The starting design was a 115-residue nanobody, modelled against a mostly helical patch of heterodisulfide reductase from Methanosarcina. All structures and outcomes here are a model's predictions, plausible but untested by experiment.

Target sequence, possibly a single domain: MISHVNEYDTPECKTLAETAKKSIRTPASLGLDRCIQCGACTASCPAARFTDYSPRQIVKKVLENDRSVLESEMIWSCFYCYSCNLRCPRNNSPVTIVQVLRQMAINEGIGVEKLAYFLEIGEYLAENGASKIPGPGAKNMERDLGERWISFKKNLESIRDELGLSSKDIRNTHGEVQTILEATGYFEREKWIKAKIQEKLLHQLLENQYIKRENRSGDFGFENDRRYPGQPAFII

Starting nanobody: QVQLVESGGGLVQAGGSLRLSCAASGFLVRLRNPYWYRQAPGKEREWVAAIMAFSGRKEYADSVKGRFTISRDNAKNTVYLQMNSLKPEDTAVYYCYVYKGGSYWGQGTQVTVSA

Backbone model:
Amino acid sequence: MISHVNEYDTPECKTLAETAKKSIRTPASLGLDRCIQCGACTASCPAARFTDYSPRQIVKKVLENDRSVLESEMIWSCFYCYSCNLRCPRNNSPVTIVQVLRQMAINEGIGVEKLAYFLEIGEYLAENGASKIPGPGAKNMERDLGERWISFKKNLESIRDELGLSSKDIRNTHGEVQTILEATGYFEREKWIKAKIQEKLLHQLLENQYIKRENRSGDFGFENDRRYPGQPAFII
Amino acid sequence: QVQLVESGGGLVQAGGSLRLSCAASGFLVRLRNPYWYRQAPGKEREWVAAIMAFSGRKEYADSVKGRFTISRDNAKNTVYLQMNSLKPEDTAVYYCYVYKGGSYWGQGTQVTVSA
């Protein structure tokens, strides 16, 4: 019943603008229809300086009901800093509209592979009853910062011990964390996301094979491919 | 490599029907989300219909809901738009669209609905 509960999975949210206005993620006073396309949001956006992301364009596409926006990499560039929300003279919130668009995209299987890293964090939480800093997702820091990073991690564990927040204390809350994760449907969402990522990898393979057959004229010497377990091309 | 070729447009009387086709190559229609758009003279391109491959859900703009039906034939790698109860305001160039690492548009097919 709660596989991927989502308020905009209701069948009667017809337009992107309507979906954004009804989402609990957006302010109740969202000024979407009053947008003047002034660009103040884009001008203040740190992501717009490094990518082709434009909060102004996101709002425009939503107002035009341009559903292809769900396919765009642009919706994944936002840093969630809320500068666009603060700067909008019409009370729009492009940052929260992007959150709605991302959820819509994920519900249709678009961009699910971008969640793989967060699944690793969630698995740590489920196994250990806590989300620690630094956690498994900070592995790059050990390579880049070396001894200082290792020392920092050890100091944090020592402080946790002194404060009574050690792993033995976390063990006492472990069952509660698992109960919350189950009650909120996390394990079902995790399973769904993993299955969808695998499905997209298989789709890439099938599509590549189709394209190869389409382009076979003039190519007579196909070399046999070997696939290995653990390679991106998982062929049995 | 990715190609989309629309066909089936033409002149039709108000109240009539047309079926547009979009023949695809360079990708599998069943694995992607095909879209229909249209552009009337002097207006911006507007979304008309979509099939979401994962959910199978078909979605339509309010202006065409109940009159238009999007469909696909995976064996022919082709997307269709069945347009019924046509009105003069449906007059436009109709485009097939897909996203595959980038946006791809067909050349468009003209639909003209006379009063």
């Amino acid at each position: 019943m709660i596989s991927h509960v989502n308020e905009y999975d209701t069948p009667e949210c017809k337009t992107l603008a309507e979906t954004a206005k009804k989402s609990i993620r957006t302010p109740a006073s969202l000024g979407l229809d009053r947008c003047i396309q002034c660009g103040a949001c884009t001008a203040s956006c740190p992501a717009a300086r490094f990518t082709d992301y434009s909060p102004r364009q996101i709002v425009k596409k939503v107002l035009e009901n341009d559903r292809s926006v769900l396919e765009s990499e642009m919706i994944w560039s936002c840093f969630y800093c809320y500068s666009c929300n603060l700067r909008c003279p019409r009370n729009n919130s492009p940052v929260t509209i992007v959150q709605v668009l991302r959820q819509m995209a994920i519900n249709e299987g678009i961009g699910v592979e971008k969640l793989a890293y967060f699944l690793e964090i969630g698995e740590y939480l489920a196994e250990n009853g806590a989300s620690k800093i630094p956690g498994p997702g900070a592995k790059n820091m050990e390579r880049d910062l070396g001894e200082r990073w290792i020392s920092f991690k050890k100091n944090l564990e020592s402080i946790r011990d002194e404060l009574g927040l050690s792993s033995k204390d976390i063990r006492n809350t472990h069952g509660e964390v698992q109960t919350i994760l189950e009650a909120t449907g996390y394990f079902e969402r995790e399973k769904w996301i993993k299955a969808k990522i695998q499905e997209k990898l298989l789709h890439q393979l099938l599509e590549n094979q189709y394209i190869k057959r389409e382009n076979r004229s003039g190519d007579f010497g196909f070399e046999n491919d070997r696939r290995y377990p653990g390679q991106p091309a998982f062929i049995i | 490599q990715v190609q989309l070729v629309e066909s089936g447009g033409g002149l039709v009387q108000a109240g009539g029907s047309l079926r547009l086709s979009c023949a695809a190559s360079g990708f599998l229609v069943r694995l992607r989300n095909p879209y229909w758009y249209r552009q009337a003279p002097g207006k911006e391109r507007e979304w008309v219909a979509a099939i979401m491959a994962f959910s199978g859900r078909k979605e339509y703009a309010d202006s065409v809901k109940g009159r238009f039906t999007i469909s696909r034939d995976n064996a022919k790698n082709t997307v269709y738009l069945q347009m019924n109860s046509l009105k003069p305001e449906d007059t436009a160039v109709y485009y097939c669209y897909v996203y595959k690492g980038g946006s791809y548009w067909g050349q468009g097919t003209q639909v003209t609905v006379s009063a």

Residues are numbered sequentially along each chain, not by an antibody scheme. The nanobody's first binding loop, CDR1, lay along the target helix bearing His203, Glu207 and Tyr210, while CDR2 gathered around the target's Glu108. The end of CDR1, part of the framework and CDR3 covered the target stretch from Asn65 to Glu71. This design was the first baseline, the best design so far against which a mutant was judged.

## Mutant 1: Leu28Tyr + Tyr35Phe

Leu28Tyr + Tyr35Phe, both in CDR1, was predicted to weaken binding greatly. Leu28 had rested against the target's Tyr210, with a backbone hydrogen bond to Glu207. Tyr35 had lain across the target's Arg67, Ser68 and Glu71 and hydrogen-bonded to that glutamate.

The mutant could not be placed reliably on the target. Phenylalanine lacks the hydroxyl needed for the Glu71 bond, and a ring at 28 might crowd the helix, but either replacement could have been responsible.

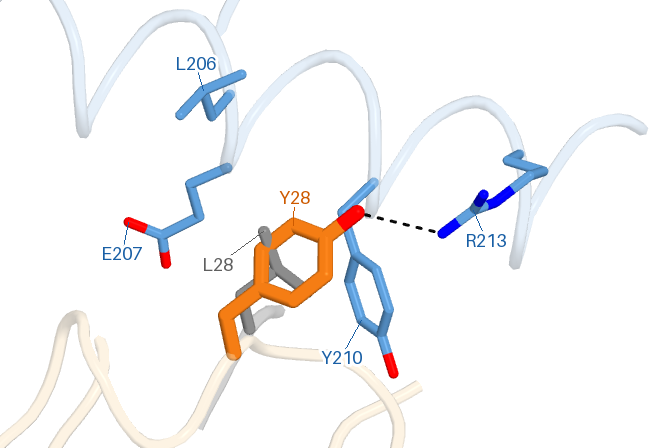
Leu28Tyr, with the old side chain in gray, the new one in orange, and target residues Leu206, Glu207, Tyr210 and Arg213 in blue. The close-ups each come from a single predicted structure, whose polar contacts are dashed; the description keeps to bonds found in a majority of the models.

## Mutant 2: Met52Tyr + Ser55Thr

In CDR2, Met52Tyr + Ser55Thr gave a large predicted loss. Both original residues met the target's Glu108, Met52 by packing and Ser55 through a hydrogen bond. Each replacement added bulk near that glutamate, although threonine kept a hydroxyl. No dependable arrangement emerged, and this pair alone could not show which change mattered.

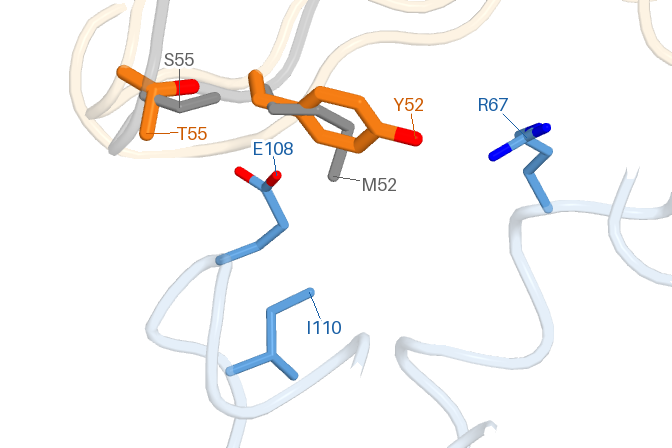
Met52Tyr + Ser55Thr laid onto the baseline pose, beside target Arg67, Glu108 and Ile110.

## Mutant 3: Met52Tyr + Phe54Leu

Met52Tyr + Phe54Leu was predicted to impair binding severely. In the baseline, Met52 touched the target's Glu108, and Phe54 sat among its Asn107, Glu108, Trp192 and Lys196. Leucine is hydrophobic but lacks phenylalanine's broad face, so it may have filled that site poorly. With two replacements and no trustworthy model of the complex, this remained a guess.

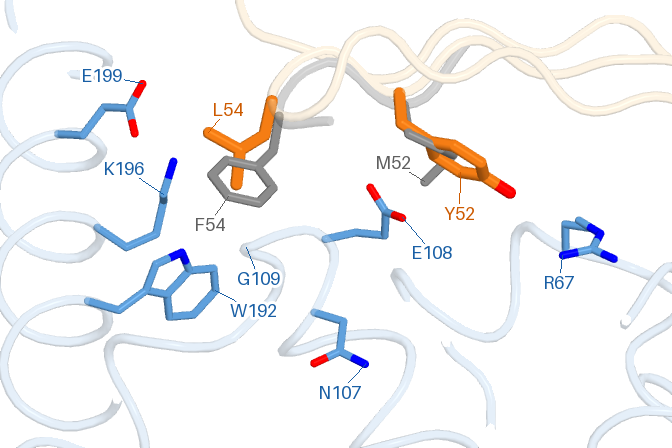
Met52Tyr + Phe54Leu overlaid on the baseline pose, with target residues including Glu108, Trp192 and Lys196.

## Mutant 4: Gly26Met + Tyr99Asp

A steep predicted loss followed Gly26Met + Tyr99Asp. Gly26 in CDR1 had made a backbone hydrogen bond to the target's Glu214, and Tyr99 in CDR3 had leaned on its Glu71. The mutant's position was uncertain. Aspartate would put a negative charge near Glu71, while methionine would restrict a backbone that glycine left flexible, and either could have hurt.

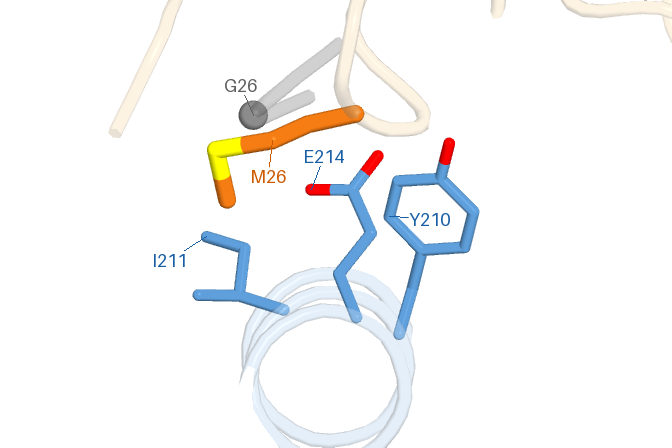
Gly26Met laid onto the baseline pose, near target Tyr210, Ile211 and Glu214.

## Mutant 5: Arg32Trp

The single CDR1 replacement Arg32Trp was predicted to be highly damaging. Arg32 had formed a salt bridge with the target's Glu207, which a bulky, uncharged tryptophan cannot reproduce. The model found no convincing fit, suggesting that this position depended on arginine's charge, its slender shape or both.

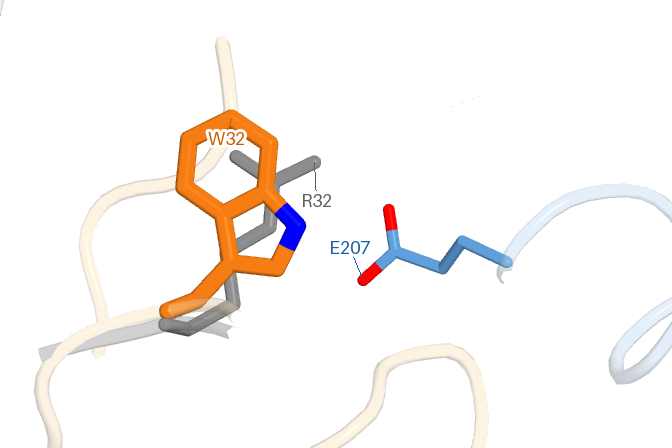
Arg32Trp superimposed on the baseline pose, next to target Glu207.

## Mutant 6: Leu31Tyr + Ala53Ser

Leu31Tyr + Ala53Ser was predicted to improve binding. In CDR1, Leu31 had touched the target's His203, and the longer tyrosine kept that contact while reaching Leu206. Position 53 in CDR2 made no lasting contact as either alanine or serine. Elsewhere, framework Asn77 lost its hydrogen bond to the target's Tyr210.

Wider coverage of the helix by an aromatic ring was a plausible explanation, although this mutant did not separate the replacements. Both were carried into the new baseline.

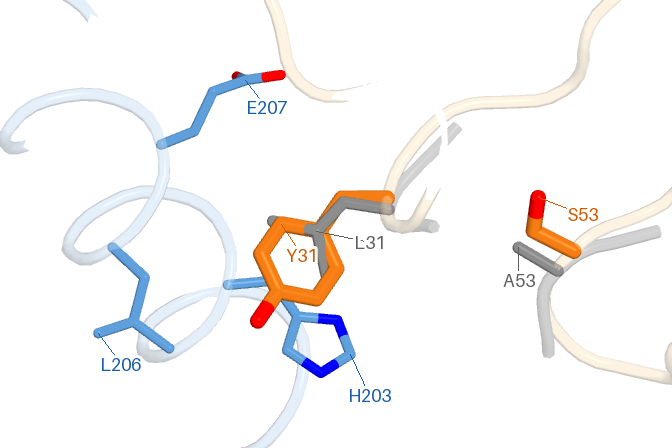
Leu31Tyr + Ala53Ser with target His203, Leu206 and Glu207.

## Mutant 7: Met52Tyr

On its own, Met52Tyr was predicted to strengthen binding, and it joined the baseline. Tyrosine lay against the target's Glu108 as methionine had, and framework Tyr37 gained a hydrogen bond to the backbone of the target's Ser68. The stiffer ring may have helped seat the nanobody.

This cast suspicion on Ser55Thr and Phe54Leu, its partners in mutants 2 and 3. Those mutants lacked Tyr31 and Ser53, however, so the comparison was imperfect.

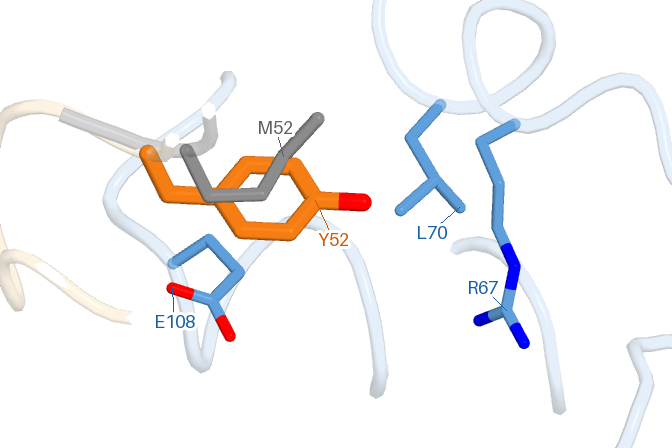
Met52Tyr among target Arg67, Leu70 and Glu108.

## Mutant 8: Gly102Arg

Gly102Arg, in CDR3, was predicted to weaken binding sharply. Gly102 had no consistent contact with the target, and the mutant had no reliable placement, so contacts did not explain the result. The loop may have needed glycine's small size or backbone freedom.

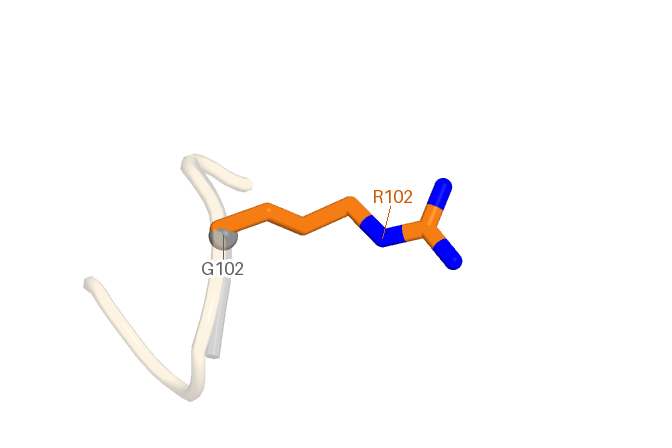
Gly102Arg laid onto the baseline pose, with no target residue close enough to draw.

## Mutant 9: Gly56Ser

The CDR2 replacement Gly56Ser was predicted to be tolerated, leaving binding about the same. Neither residue engaged the target steadily, and there was apparently room for a small polar side chain. With no clear gain, the baseline kept Gly56.

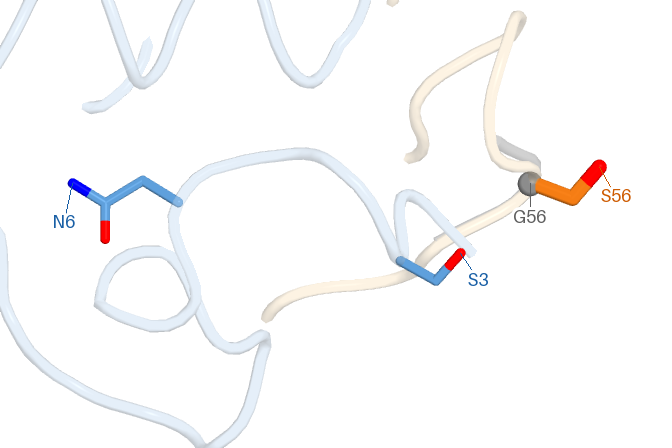
Gly56Ser with target Ser3 and Asn6.

## Mutant 10: Ser55Glu

Ser55Glu brought a large predicted loss. Serine's hydrogen bond to the target's Glu108 disappeared, and the new glutamate found no stable partner. The nanobody shifted, separating its Phe54 from Glu108 and breaking the salt bridge between its Glu59 and the target's Arg67. A likely cause was repulsion, since a small hydrogen-bond donor facing an acid had become a longer acid itself.

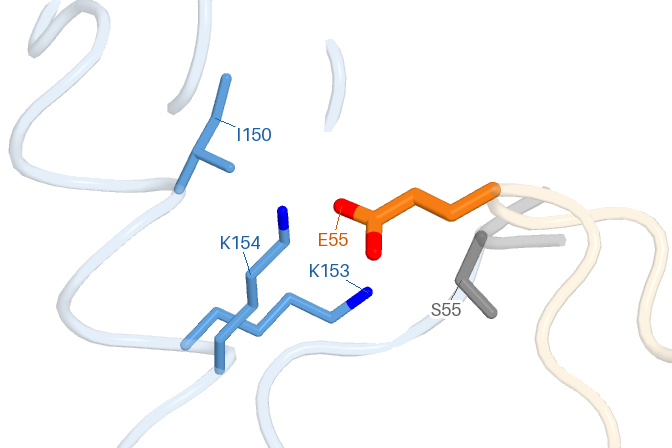
Ser55Glu with the baseline binder laid onto the mutant's pose, near target Ile150, Lys153 and Lys154.

## Mutant 11: Arg30Tyr + Tyr52His

Together, Arg30Tyr + Tyr52His were predicted to be very damaging. Arg30 in CDR1 had no regular target partner, whereas Tyr52 had pressed against the target's Glu108. Histidine's smaller, more polar ring may have been a poor substitute, or Tyr30 may have disturbed its loop. The modelled complex was too uncertain to tell.

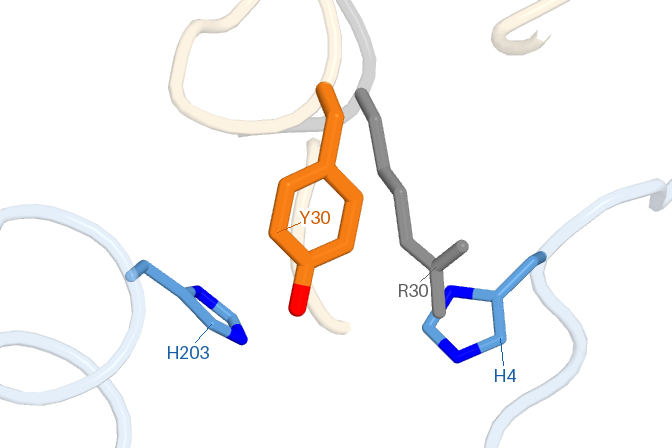
Arg30Tyr overlaid on the baseline pose, with target His4 and His203.

## Mutant 12: Tyr31Ala + Tyr35Trp

Tyr31Ala + Tyr35Trp was predicted to impair binding heavily. Ala31 still touched the target's His203 but fell short of Leu206. Trp35 stayed against the target's Arg67 and Glu71, giving up the Ser68 contact and the hydrogen bond to Glu71.

The nanobody moved, bringing Leu28 onto the target's Leu206 and Tyr52 onto its Ile110. Meanwhile, binder Tyr37 lost a hydrogen bond to Ser68, and Phe54 left the target's Glu108 and Lys196. The new hydrophobic contacts apparently did not make up for this disruption.

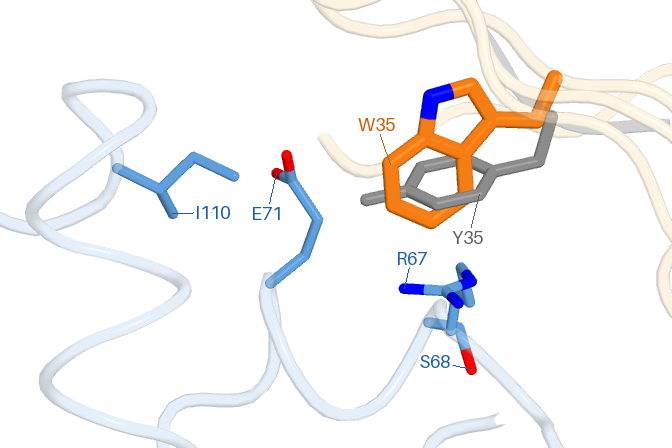
Tyr35Trp beside target Arg67, Ser68, Glu71 and Ile110.

## Mutant 13: Tyr31Ile

For Tyr31Ile, the predicted loss was large. Where tyrosine had covered the target's His203 and Leu206, isoleucine met its Lys194 in a displaced pose. Binder Tyr37 lost its bond to the target's Ser68 backbone, and Phe54 parted from the target's Lys196. Isoleucine branches close to the backbone, a shape that may have fitted the original site badly.

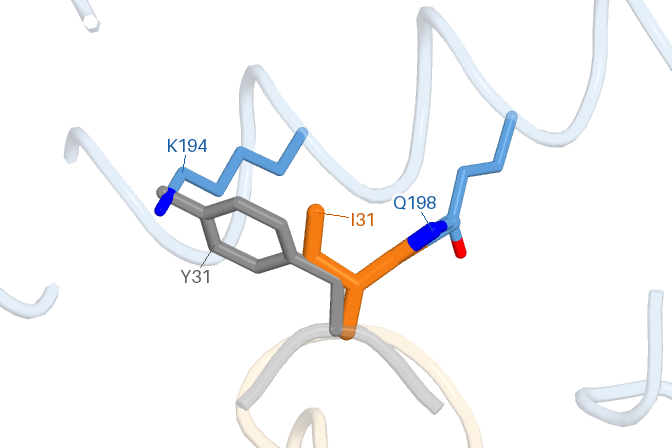
Tyr31Ile with the baseline binder laid onto the mutant's pose, beside target Lys194 and Gln198.

## Mutant 14: Leu28Lys + Tyr35Lys

Leu28Lys + Tyr35Lys was predicted to weaken binding drastically. Leu28 had packed against the target's Glu207 and Tyr210, and Tyr35 against its Arg67, Ser68 and Glu71. Despite a glutamate at each site, the lysines yielded no credible complex. They probably could not replace the lost packing surfaces, and Lys35 may also have been repelled by Arg67.

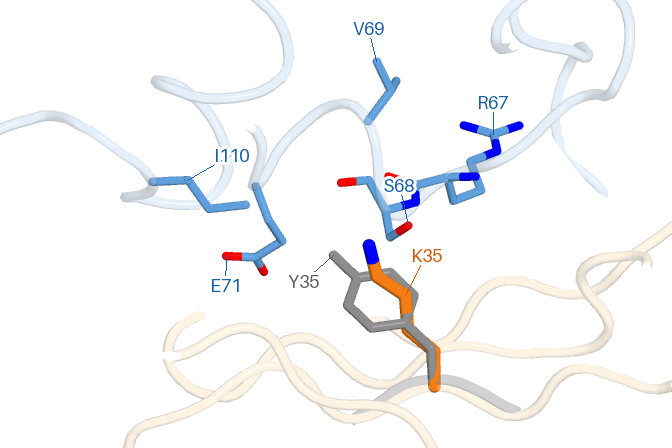
Tyr35Lys laid onto the baseline pose, with target residues including Arg67, Ser68 and Glu71.

## Mutant 15: Tyr52Met + Phe54Leu

Tyr52Met + Phe54Leu produced a major predicted loss. Met52 still met the target's Glu108. Phe54, however, had spanned the target's Glu108, Gly109, Lys196, Lys200 and His203, and leucine retained only Gly109. The pose changed, and binder Tyr37 lost its bond to the target's Ser68 backbone.

The shrunken contact at 54 agreed with mutant 3, but this pair also undid a favorable replacement at 52, so both changes may have contributed.

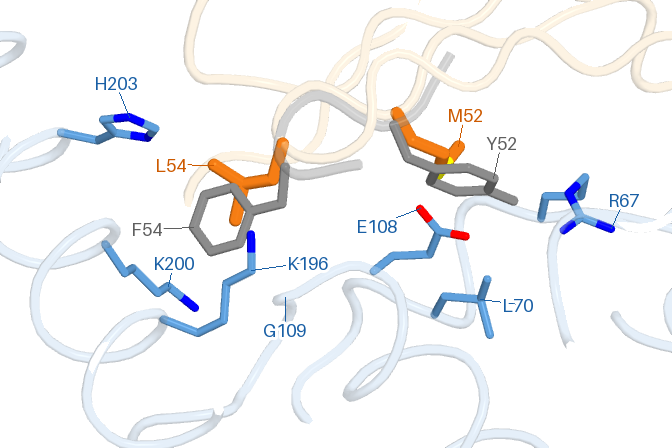
Tyr52Met + Phe54Leu with target residues including Glu108, Gly109, Lys196, Lys200 and His203.

## Mutant 16: Tyr31Leu

The reversion Tyr31Leu was predicted to impair binding, though less than isoleucine had. Leucine kept the target's His203 but lost Leu206, and the nanobody shifted, restoring its Asn77 hydrogen bond to the target's Tyr210. Because Ser53 stayed in place, this mutant isolated the benefit of tyrosine at 31, which the baseline retained.

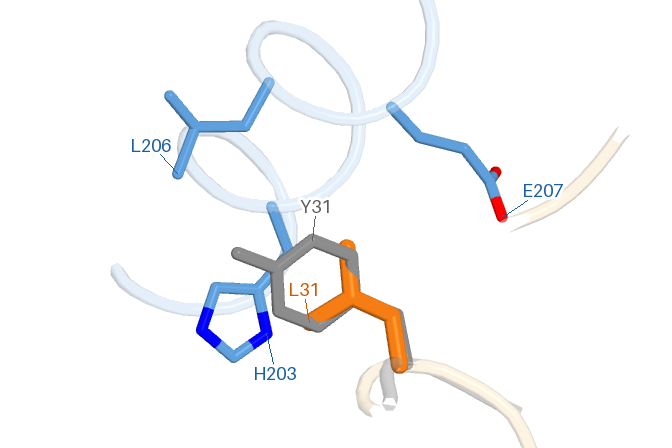
Tyr31Leu next to target His203, Leu206 and Glu207.

## The final design

The best design was mutant 7, carrying Leu31Tyr + Met52Tyr + Ala53Ser. It had a confidently modelled interface and was predicted to bind far better than the starting nanobody.

Final sequence: QVQLVESGGGLVQAGGSLRLSCAASGFLVRYRNPYWYRQAPGKEREWVAAIYSFSGRKEYADSVKGRFTISRDNAKNTVYLQMNSLKPEDTAVYYCYVYKGGSYWGQGTQVTVSA

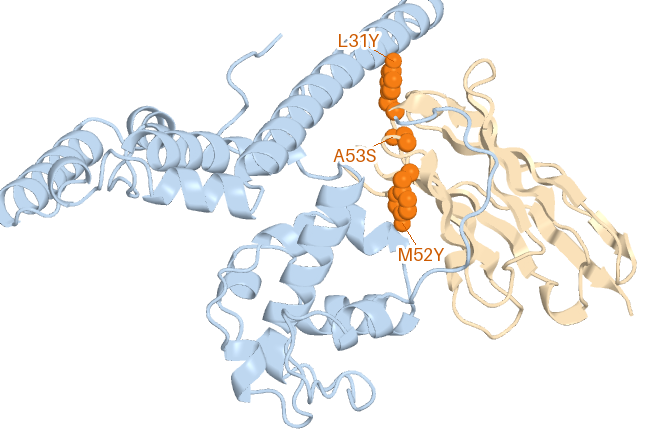
The whole final complex, with the target in pale blue, the binder in pale orange and the side chains changed by Leu31Tyr + Met52Tyr + Ala53Ser as orange spheres.

## What this target wants

The predictions favored aromatic side chains at binder positions 31 and 52: tyrosine across the target's His203 and Leu206, and tyrosine against its Glu108. They also supported keeping Phe54 between the target's Glu108 and the Lys196 helix, and Tyr35 with its hydroxyl on the target's Glu71, although that evidence came from paired replacements. Ser53 had no demonstrated benefit of its own.

The target's acids were best met by positive charges or hydrogen-bond donors, notably Arg32 opposite Glu207 and a small Ser55 opposite Glu108. Binder Asn33, Tyr37, Trp47, Arg57, Glu59 and Tyr97 also lined the interface but were never varied.

The predictions argued against an acid at 55, an aliphatic residue at 31 and, less directly, lysines in place of the packing residues at 28 and 35. Nor did a lack of contacts make a position safe to change: Gly56 accepted serine, but Gly102 was much better left as glycine than turned into arginine.